Q: The target is 2,3-bisphosphoglycerate-dependent phosphoglycerate mutase from Paracoccaceae, with this sequence: MTLRLILTRHAKSDWDNPLDSDHSRPLSARGQGAAPRIGRWLADKGYIPQQALVSDATRTRQTWQCIAEMLPNAPEAAFDRYLYLAGPEVLLARLRHATAPSVMLIGHNPGIAEFAARLLPNPMPHPGFAGFPTCATLVAEFDHAAWTEIEFGTARGVDFIVPRELD

The starting design is a 66-residue minibinder: MSREEARRAFFELQRRLEERGRLEPLEEVFSAYNRIMDGDGEGDLTPEERAELEALLRRFYPEYFR

Here is the predicted structure of the unmutated complex.
Amino acid sequence: MTLRLILTRHAKSDWDNPLDSDHSRPLSARGQGAAPRIGRWLADKGYIPQQALVSDATRTRQTWQCIAEMLPNAPEAAFDRYLYLAGPEVLLARLRHATAPSVMLIGHNPGIAEFAARLLPNPMPHPGFAGFPTCATLVAEFDHAAWTEIEFGTARGVDFIVPRELD
Amino acid sequence: MSREEARRAFFELQRRLEERGRLEPLEEVFSAYNRIMDGDGEGDLTPEERAELEALLRRFYPEYFR
């Protein structure tokens, strides 16, 4: 049994409005351009999530919206406040509650970058992996019967992309 | 300070705050991370960016400088 994680950091944020709280900060125009390209890439590669776990911040919701528009049969996302500002231990715990074989998770740095690094026994050979820039996306797989069994260090890195490679 | 060093410092700062159960400062840390590290550039932080990161470290992880 193979479980697939599609792990994405939200797209570039807009810092122009000083009245925005962090939670409400929206995507920039550049971020709104990058996220659909990631969605198209996922569709072209056949990396189609059946479940989506998304932080409830505005920028992660908007990132999902842009991606989902490019996917065939995109699932409804679960917007989860516990994924907002989550570190790797919380991300693992929330992912263990997933129920579909292919799951997308959209979150925030620095936690999501640390999570990606800890999931794999060896880092992806891509120079952007450690930094996990906005809209970076890791596709990883676990050979477990259920998400409740996943552990750090047990995933296999399948693919990794950053939006500048899609220009 | 290079952007690679800054990224590592931010990761250590987040981990330290989480270990201590200090969730309130994480929003400030995440905001600073995204402002400073969202750029696509290589090289060193600007003096203003470095001052911001060092201020966070002195407030929440002073041991970093030892």
């Amino acid at each position: 049994m193979t479980l697939r994680l599609i792990l994405t950091r939200h797209a570039k944020s807009d810092w122009d409005n000083p009245l925005d709280s962090d939670h409400s900060r929206p995507l920039s125009a550049r971020g709104q351009g990058a996220a659909p390209r990631i969605g198209r890439w996922l569709a072209d590669k056949g990396y189609i999530p059946q479940q989506a776990l998304v932080s409830d911040a505005t920028r992660t919701r908007q990132t999902w919206q842009c991606i989902a528009e490019m996917l065939p049969n995109a699932p409804e996302a679960a917007f989860d406040r516990y994924l907002y500002l989550a570190g790797p231990e919380v991300l693992l715990a929330r992912l263990r509650h997933a129920t579909a074989p292919s799951v997308m998770l959209i979150g925030h740095n620095p936690g999501i970058a640390e999570f990606a690094a800890r999931l794999l026994p060896n880092p992806m050979p891509h120079p952007g992996f450690a930094g996990f820039p906005t809209c970076a996306t890791l596709v990883a797989e676990f050979d477990h019967a259920a998400w409740t069994e996943i552990e750090f260090g047990t995933a296999r890195g399948v693919d990794f992309i950053v939006p500048r490679e899609l220009d | 300070m290079s952007r690679e060093e800054a990224r590592r410092a931010f990761f250590e700062l987040q981990r330290r705050l989480e270990e201590r159960g200090r969730l309130e400062p994480l929003e400030e840390v995440f905001s600073a991370y995204n402002r400073i590290m969202d750029g696509d550039g290589e090289g060193d932080l600007t003096p203003e960016e470095r001052a911001e990161l060092e201020a966070l470290l002195r407030r929440f992880y002073p041991e970093y400088f030892r």

A: All structures and effects on binding here are computed predictions, with nothing measured experimentally.

Q: What does Y33Q, in the binder's second helix, do?

A: It is predicted to be damaging. The binder's Tyr33 rests against the target's Asn109 and Pro110 and hydrogen-bonds to Asn109. With glutamine there, the binder cannot be placed reliably on the target. Glutamine can still form hydrogen bonds, so the missing aromatic ring is a plausible cause. The starting design remains the current lead.

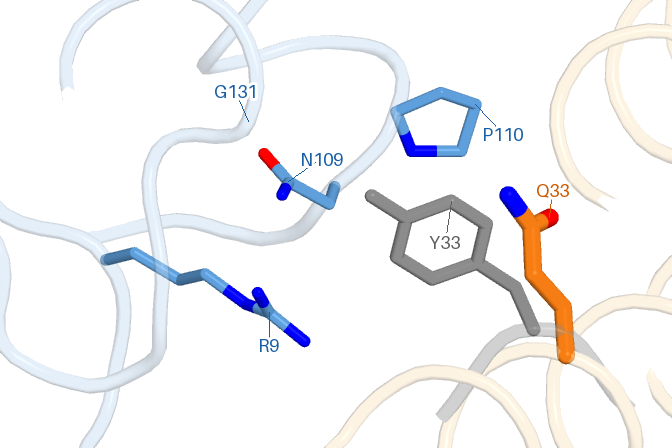
Y33Q, with the old side chain in gray, the new one in orange, and the target's Arg9, Asn109, Pro110 and Gly131 in blue. Each close-up shows one of several predicted models, with close polar atoms joined by dashes; only those that persist from model to model count as bonds in the text.

Q: How about Q14Y, in the first helix?

A: This substitution is predicted to be tolerated, leaving the current lead in place. The binder's Gln14 touches the target's Pro110 and hydrogen-bonds to the backbone of Gly111. Tyrosine bonds instead to the target's Gly87 backbone and lies against Gly87, Pro88, Pro110 and Glu114. Meanwhile, the binder's Glu18 loses its bond to Gly87 and its Tyr33 leaves Pro110, so gains and losses may cancel.

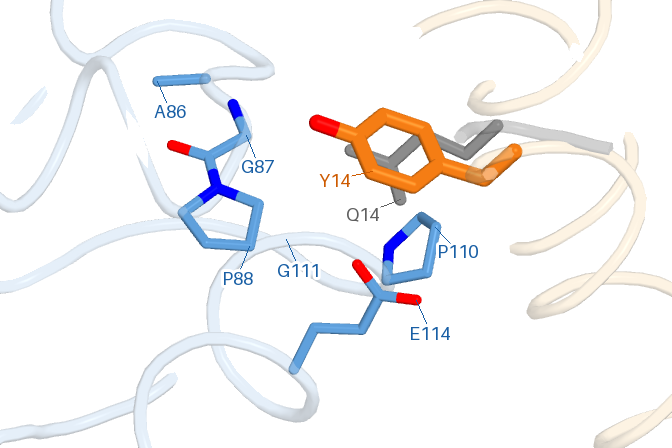
Q14Y beside the target's Gly87, Pro88, Pro110, Gly111 and Glu114.

Q: What happens with P25L, in the second helix?

A: It is predicted to be tolerated, with no real change, and is not kept. Neither proline nor leucine makes a lasting contact with the target from here. Leucine generally suits a helix better, but no benefit shows in this variant.

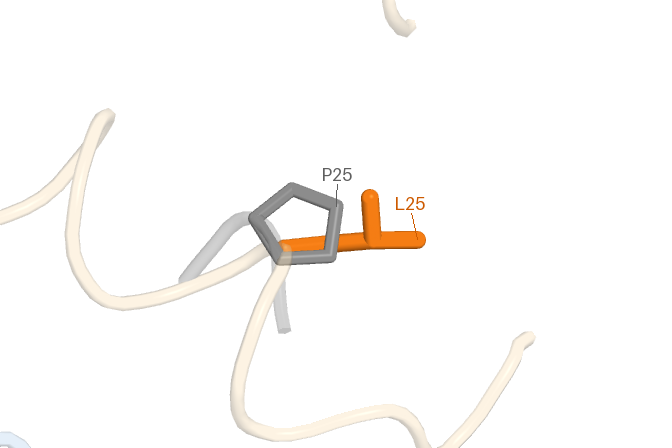
P25L, with the old binder laid onto the new pose and no target residue near enough to draw.

Q: And reversing a charge in the first helix with E18R?

A: The prediction is that it is tolerated, though no improvement on the current lead. The binder's Glu18 hydrogen-bonds to the backbone of the target's Gly87, whereas arginine simply rests against that residue. The bond from the binder's Gln14 to the target's Gly111 also disappears, which suggests that neither bond is essential.

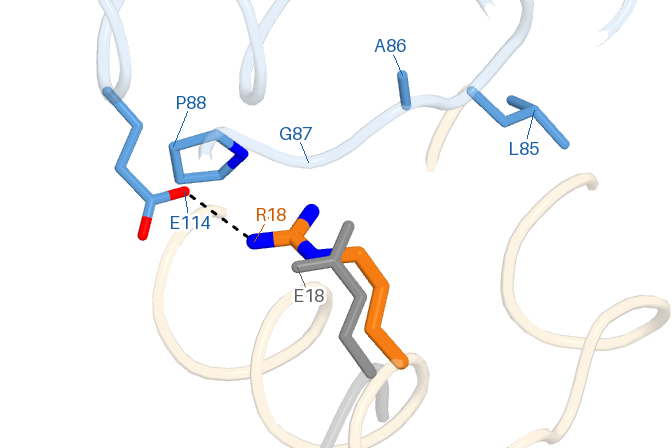
E18R near the target's Leu85, Ala86, Gly87, Pro88 and Glu114.

Q: How does Y33K fare?

A: Lysine is predicted to be damaging, and the variant is dropped. The binder gives up the tyrosine that meets the target's Asn109 and Pro110, and no dependable bound arrangement emerges. As with glutamine, a flexible polar side chain seems a poor replacement for a broad, flat ring.

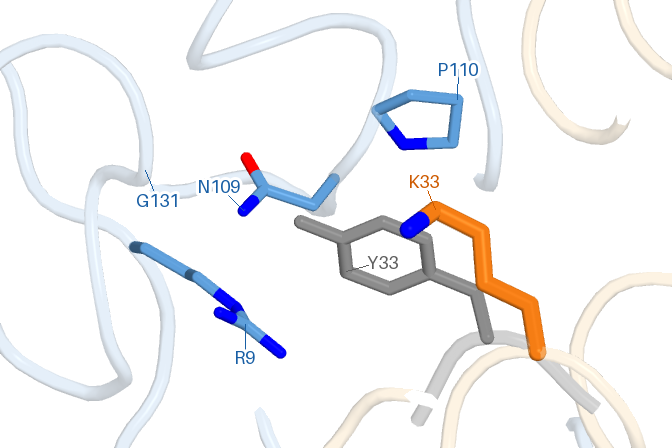
Y33K with the target's Arg9, Asn109, Pro110 and Gly131.

Q: What about D38H, in the second helix?

A: Histidine is predicted to be tolerated, without displacing the current lead. The binder's Asp38 forms a salt bridge with the target's Arg9, while histidine only grazes the target's Arg9, Lys12, Trp15 and Thr134. In this design, the salt bridge appears dispensable when this polar side chain takes its place.

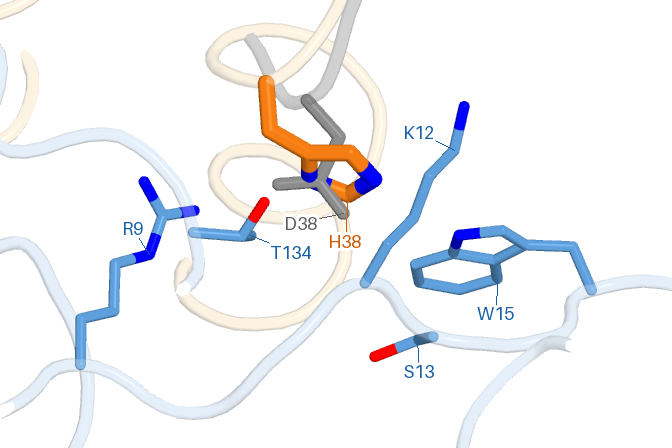
D38H among the target's Arg9, Lys12, Trp15 and Thr134.

Q: Suppose Y33Q is paired with R35Y in the same helix?

A: Together they are predicted to be damaging, and neither is kept. In the current lead, the binder's Arg35 lies against the target's Trp15, and its Tyr33 against the target's Asn109 and Pro110. The variant's placement is too uncertain to assign new contacts. Y33Q is unfavorable alone, so all that can be said of R35Y is that it offers no rescue.

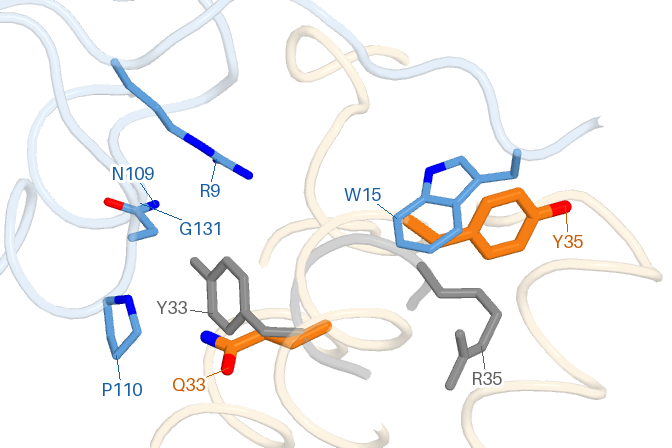
Y33Q and R35Y with the target's Arg9, Trp15, Asn109 and Pro110.

Q: What comes of Q14L with D38Y, one in each helix?

A: This variant is predicted to be damaging, so the starting design stays. Leucine cannot make the side-chain hydrogen bond that the binder's Gln14 offers the target's Gly111, and tyrosine lacks the charge that pairs the binder's Asp38 with the target's Arg9. No convincing complex results, and either substitution or both could be responsible.

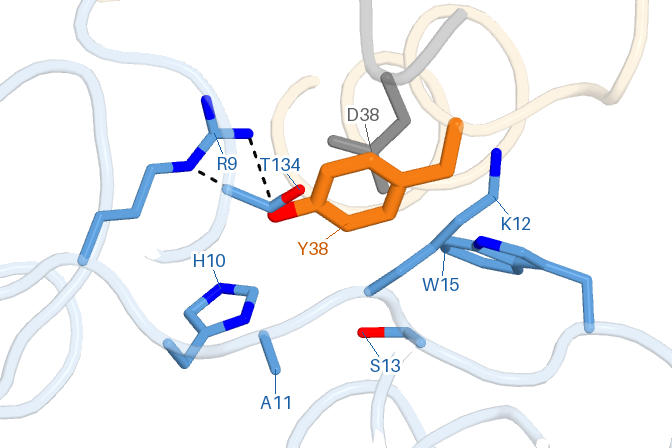
D38Y beside the target's Arg9, His10, Lys12, Trp15 and Thr134.

Q: What does Q14H do?

A: It is predicted to be strongly advantageous, and this variant becomes the current lead. The binder's His14 keeps glutamine's contact with the target's Pro110 but hydrogen-bonds to the backbone of Leu85 in place of Gly111. The target's Tyr84 gains packing from the binder's Leu23 and a hydrogen bond from its Glu27, and the binder's Arg7 bonds to the target's Ala130 backbone.

There are losses too: the binder's Arg7 leaves the target's Gly131, its Phe30 leaves Pro110, and its Tyr33 stops hydrogen-bonding to Asn109. Histidine's compact polar ring may seat the binder better against the target's Tyr84 and Leu85, whereas the longer tyrosine bonds to Gly87 for no net gain.

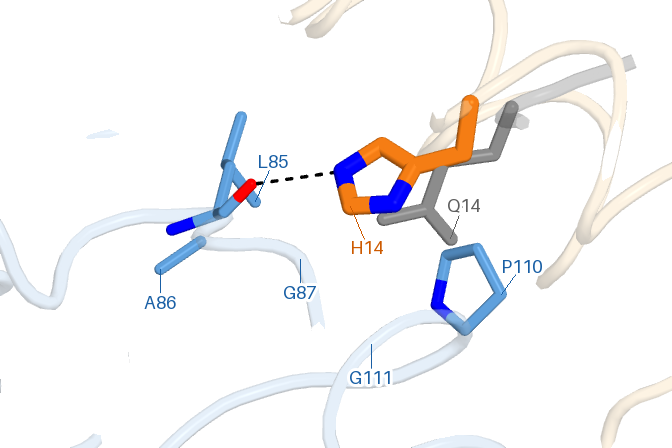
Q14H with the target's Leu85, Ala86, Gly87, Pro110 and Gly111.

Q: With His14 in the binder, what about Y33K plus the loop substitution G39P?

A: The pair is predicted to be severely damaging and is discarded. The binder's Tyr33 still lies against the target's Asn109 and Pro110 in the current lead, while its Gly39 has no stable partner. The variant has no trustworthy bound position. Losing the ring fits the earlier results, but proline could also strain the loop, and the effects cannot be separated.

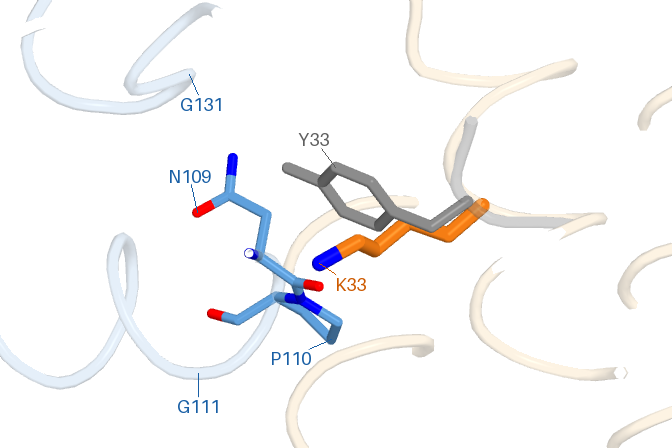
Y33K, with the variant laid onto the earlier design's pose, near the target's Asn109, Pro110, Gly111 and Gly131.

Q: How does E4R, early in the first helix, compare?

A: E4R is predicted to be tolerated, making little difference, and is not carried forward. Neither side chain engages the target consistently. The binder's Glu27 picks up packing against the target's Tyr84, without evident benefit.

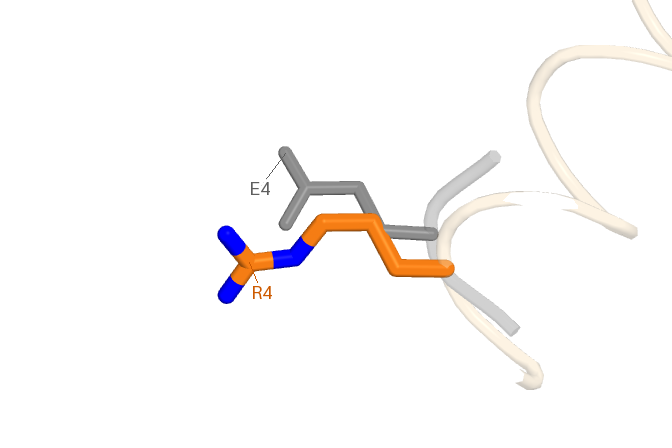
E4R, with no target residue close enough to be shown.

Q: And R15Y, further along that helix?

A: That is predicted to be highly damaging, so the current lead stands. The binder's Arg15 forms a salt bridge with the target's Glu114, despite sitting near the positive Arg118. Tyrosine holds no persistent contact. The binder's Leu23 also leaves the target's Tyr84, and its Phe30 trades the target's Trp15 and Asp22 for Asn109 and Pro110. The charge pair may therefore help set the binder's orientation.

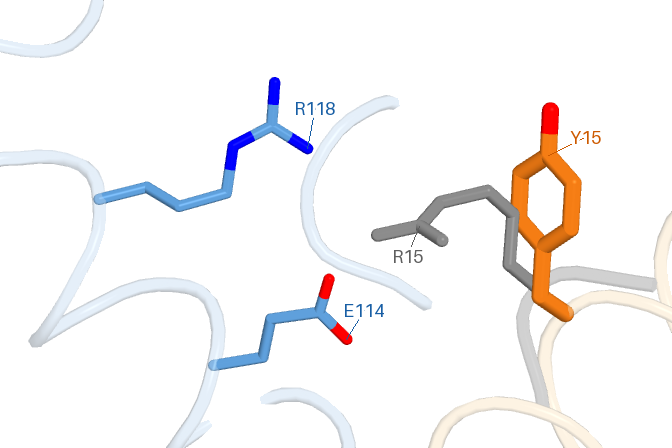
R15Y with the target's Glu114 and Arg118.

Q: What is the effect of E27D and N34Y, both in the second helix?

A: They are predicted to be very damaging in combination, and both are left behind. The binder's Glu27 hydrogen-bonds to the target's Tyr84 and touches Asp22 and Leu85. The binder's Asn34 bonds to the target's Arg9 and touches Trp15. The variant cannot be positioned with confidence. Aspartate may be too short or tyrosine too bulky, but neither is examined alone.

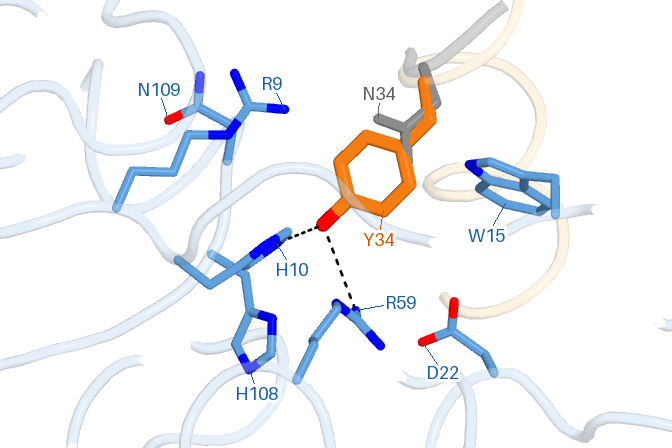
N34Y among the target's Arg9, His10, Trp15, Asp22, Arg59 and Asn109.

Q: What about D38L?

A: Leucine is predicted to be severely damaging, so the binder keeps Asp38. Its salt bridge to the target's Arg9 is impossible with leucine, and no reliable complex is found. Since histidine is tolerated, albeit in the starting design, the problem may be placing a purely hydrophobic group beside the target's charged Arg9 and Lys12, more than losing the charge itself.

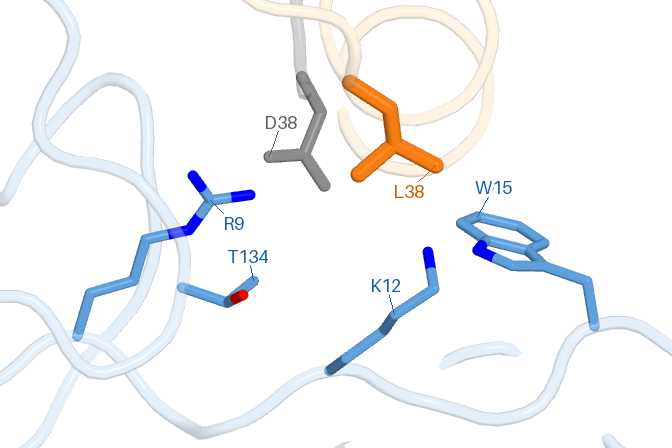
D38L near the target's Arg9, Lys12, Trp15 and Thr134.

Q: What happens when A9M, in the first helix, is combined with P25L?

A: The combination is predicted to be highly advantageous and becomes the current lead. Neither position has a sustained target contact before or after. The binder's Tyr33 regains its hydrogen bond to the target's Asn109, but the contacts do not readily explain so large a gain. Better internal packing or helix stability is possible. P25L alone is neutral in the starting design, but that design lacks His14, so neither substitution can take sole credit.

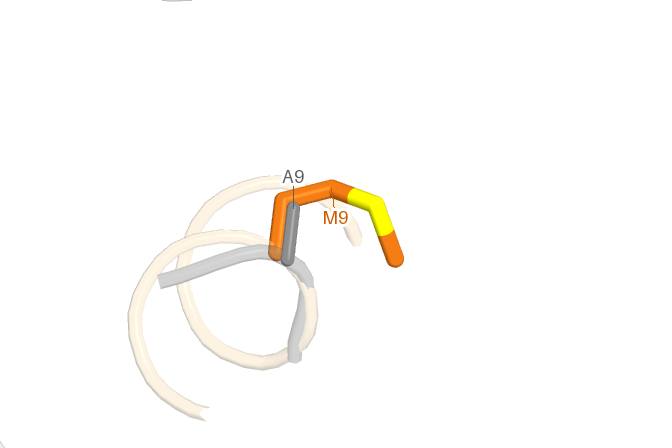
A9M, with no target residue within drawing distance.

Q: How do F11Y in the first helix and E27K in the second fare together?

A: This variant is predicted to be strongly damaging and is set aside. The binder's Phe11 covers the target's Pro110, Ala113 and Glu114, and tyrosine loses the Ala113 contact. The binder's Glu27 nestles against the target's Asp22, Tyr84 and Leu85 and hydrogen-bonds to Tyr84, whereas lysine merely brushes Tyr84 and Leu85. Removing the like-charge pairing with Asp22 apparently does not compensate, though the harm cannot be assigned to one substitution.

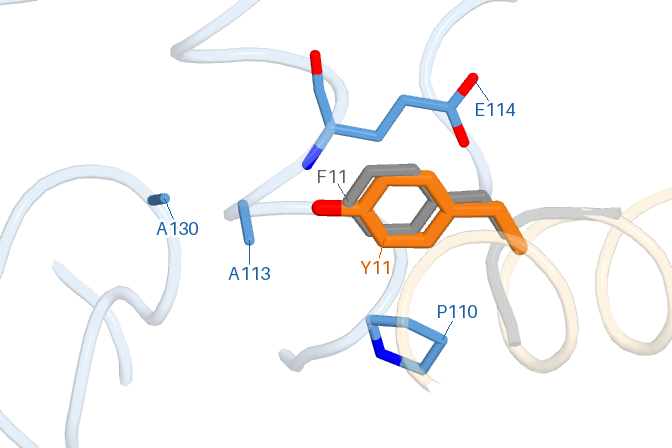
F11Y with the target's Pro110, Ala113, Glu114 and Ala130.

Q: And F10Y, in the first helix?

A: The added hydroxyl is predicted to be very damaging, and the current lead is unchanged. Either ring only skims the target's Pro110. Elsewhere, the binder's Asn34 gains a hydrogen bond to the target's Arg9, but its Arg7 loses the bond to the target's Ala130, its His14 leaves Ala86, and its Phe30 leaves Trp15. The direct contact does not explain the result; the hydroxyl may disturb the binder's own packing.

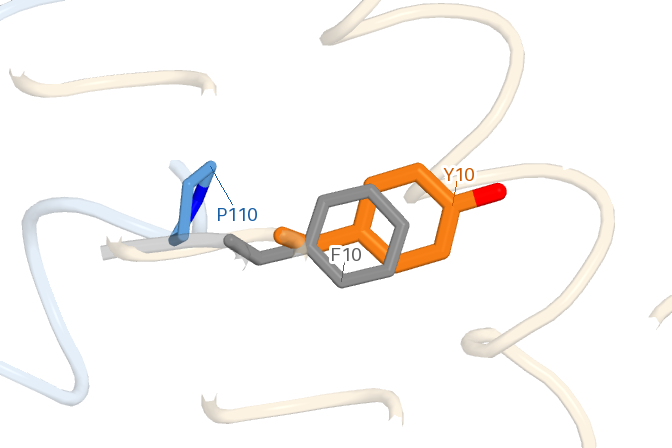
F10Y beside the target's Pro110.

Q: Which design is best overall?

A: The one carrying A9M, Q14H and P25L. It is predicted to be far better than the start, and its interface is modelled with confidence. Its sequence is: MSREEARRMFFELHRRLEERGRLELLEEVFSAYNRIMDGDGEGDLTPEERAELEALLRRFYPEYFR

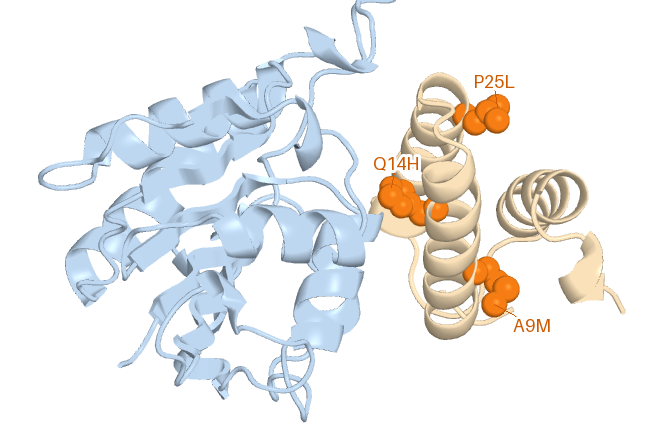
The whole final complex, with the target in pale blue, the binder in pale orange, and the side chains from A9M, Q14H and P25L as orange spheres.

Q: What does this target want from a binder?

A: On the binder's first helix, the predictions favor a compact polar ring, His14, bonding to the target's Leu85 backbone, and a nonpolar ring, Phe11, over the target's Pro110 and Ala113. The binder's Arg7 and Glu18 add hydrogen bonds to the target's backbone, though Glu18 appears replaceable. Positive Arg15 is also worth keeping, although its salt bridge to the target's Glu114 is seen in an earlier lead and is not among the final contacts.

On the second helix, they favor aromatic Tyr33 against the target's Asn109 and Pro110, and a polar residue such as Asp38 by the target's Arg9. The binder's hydrophobic Leu23 and long, hydrogen-bonding Glu27 meet the target's Tyr84, while its Phe30, Ser31 and Asn34 gather around the target's Trp15. Away from the interface, the binder's Met9 and Leu25 are favored as a pair.

The predictions argue against glutamine or lysine at binder position 33, leucine at 38, and tyrosine at 10 or 15. They also disfavor Q14L with D38Y, E27D with N34Y, and F11Y with E27K, with the evidence applying only to those pairs.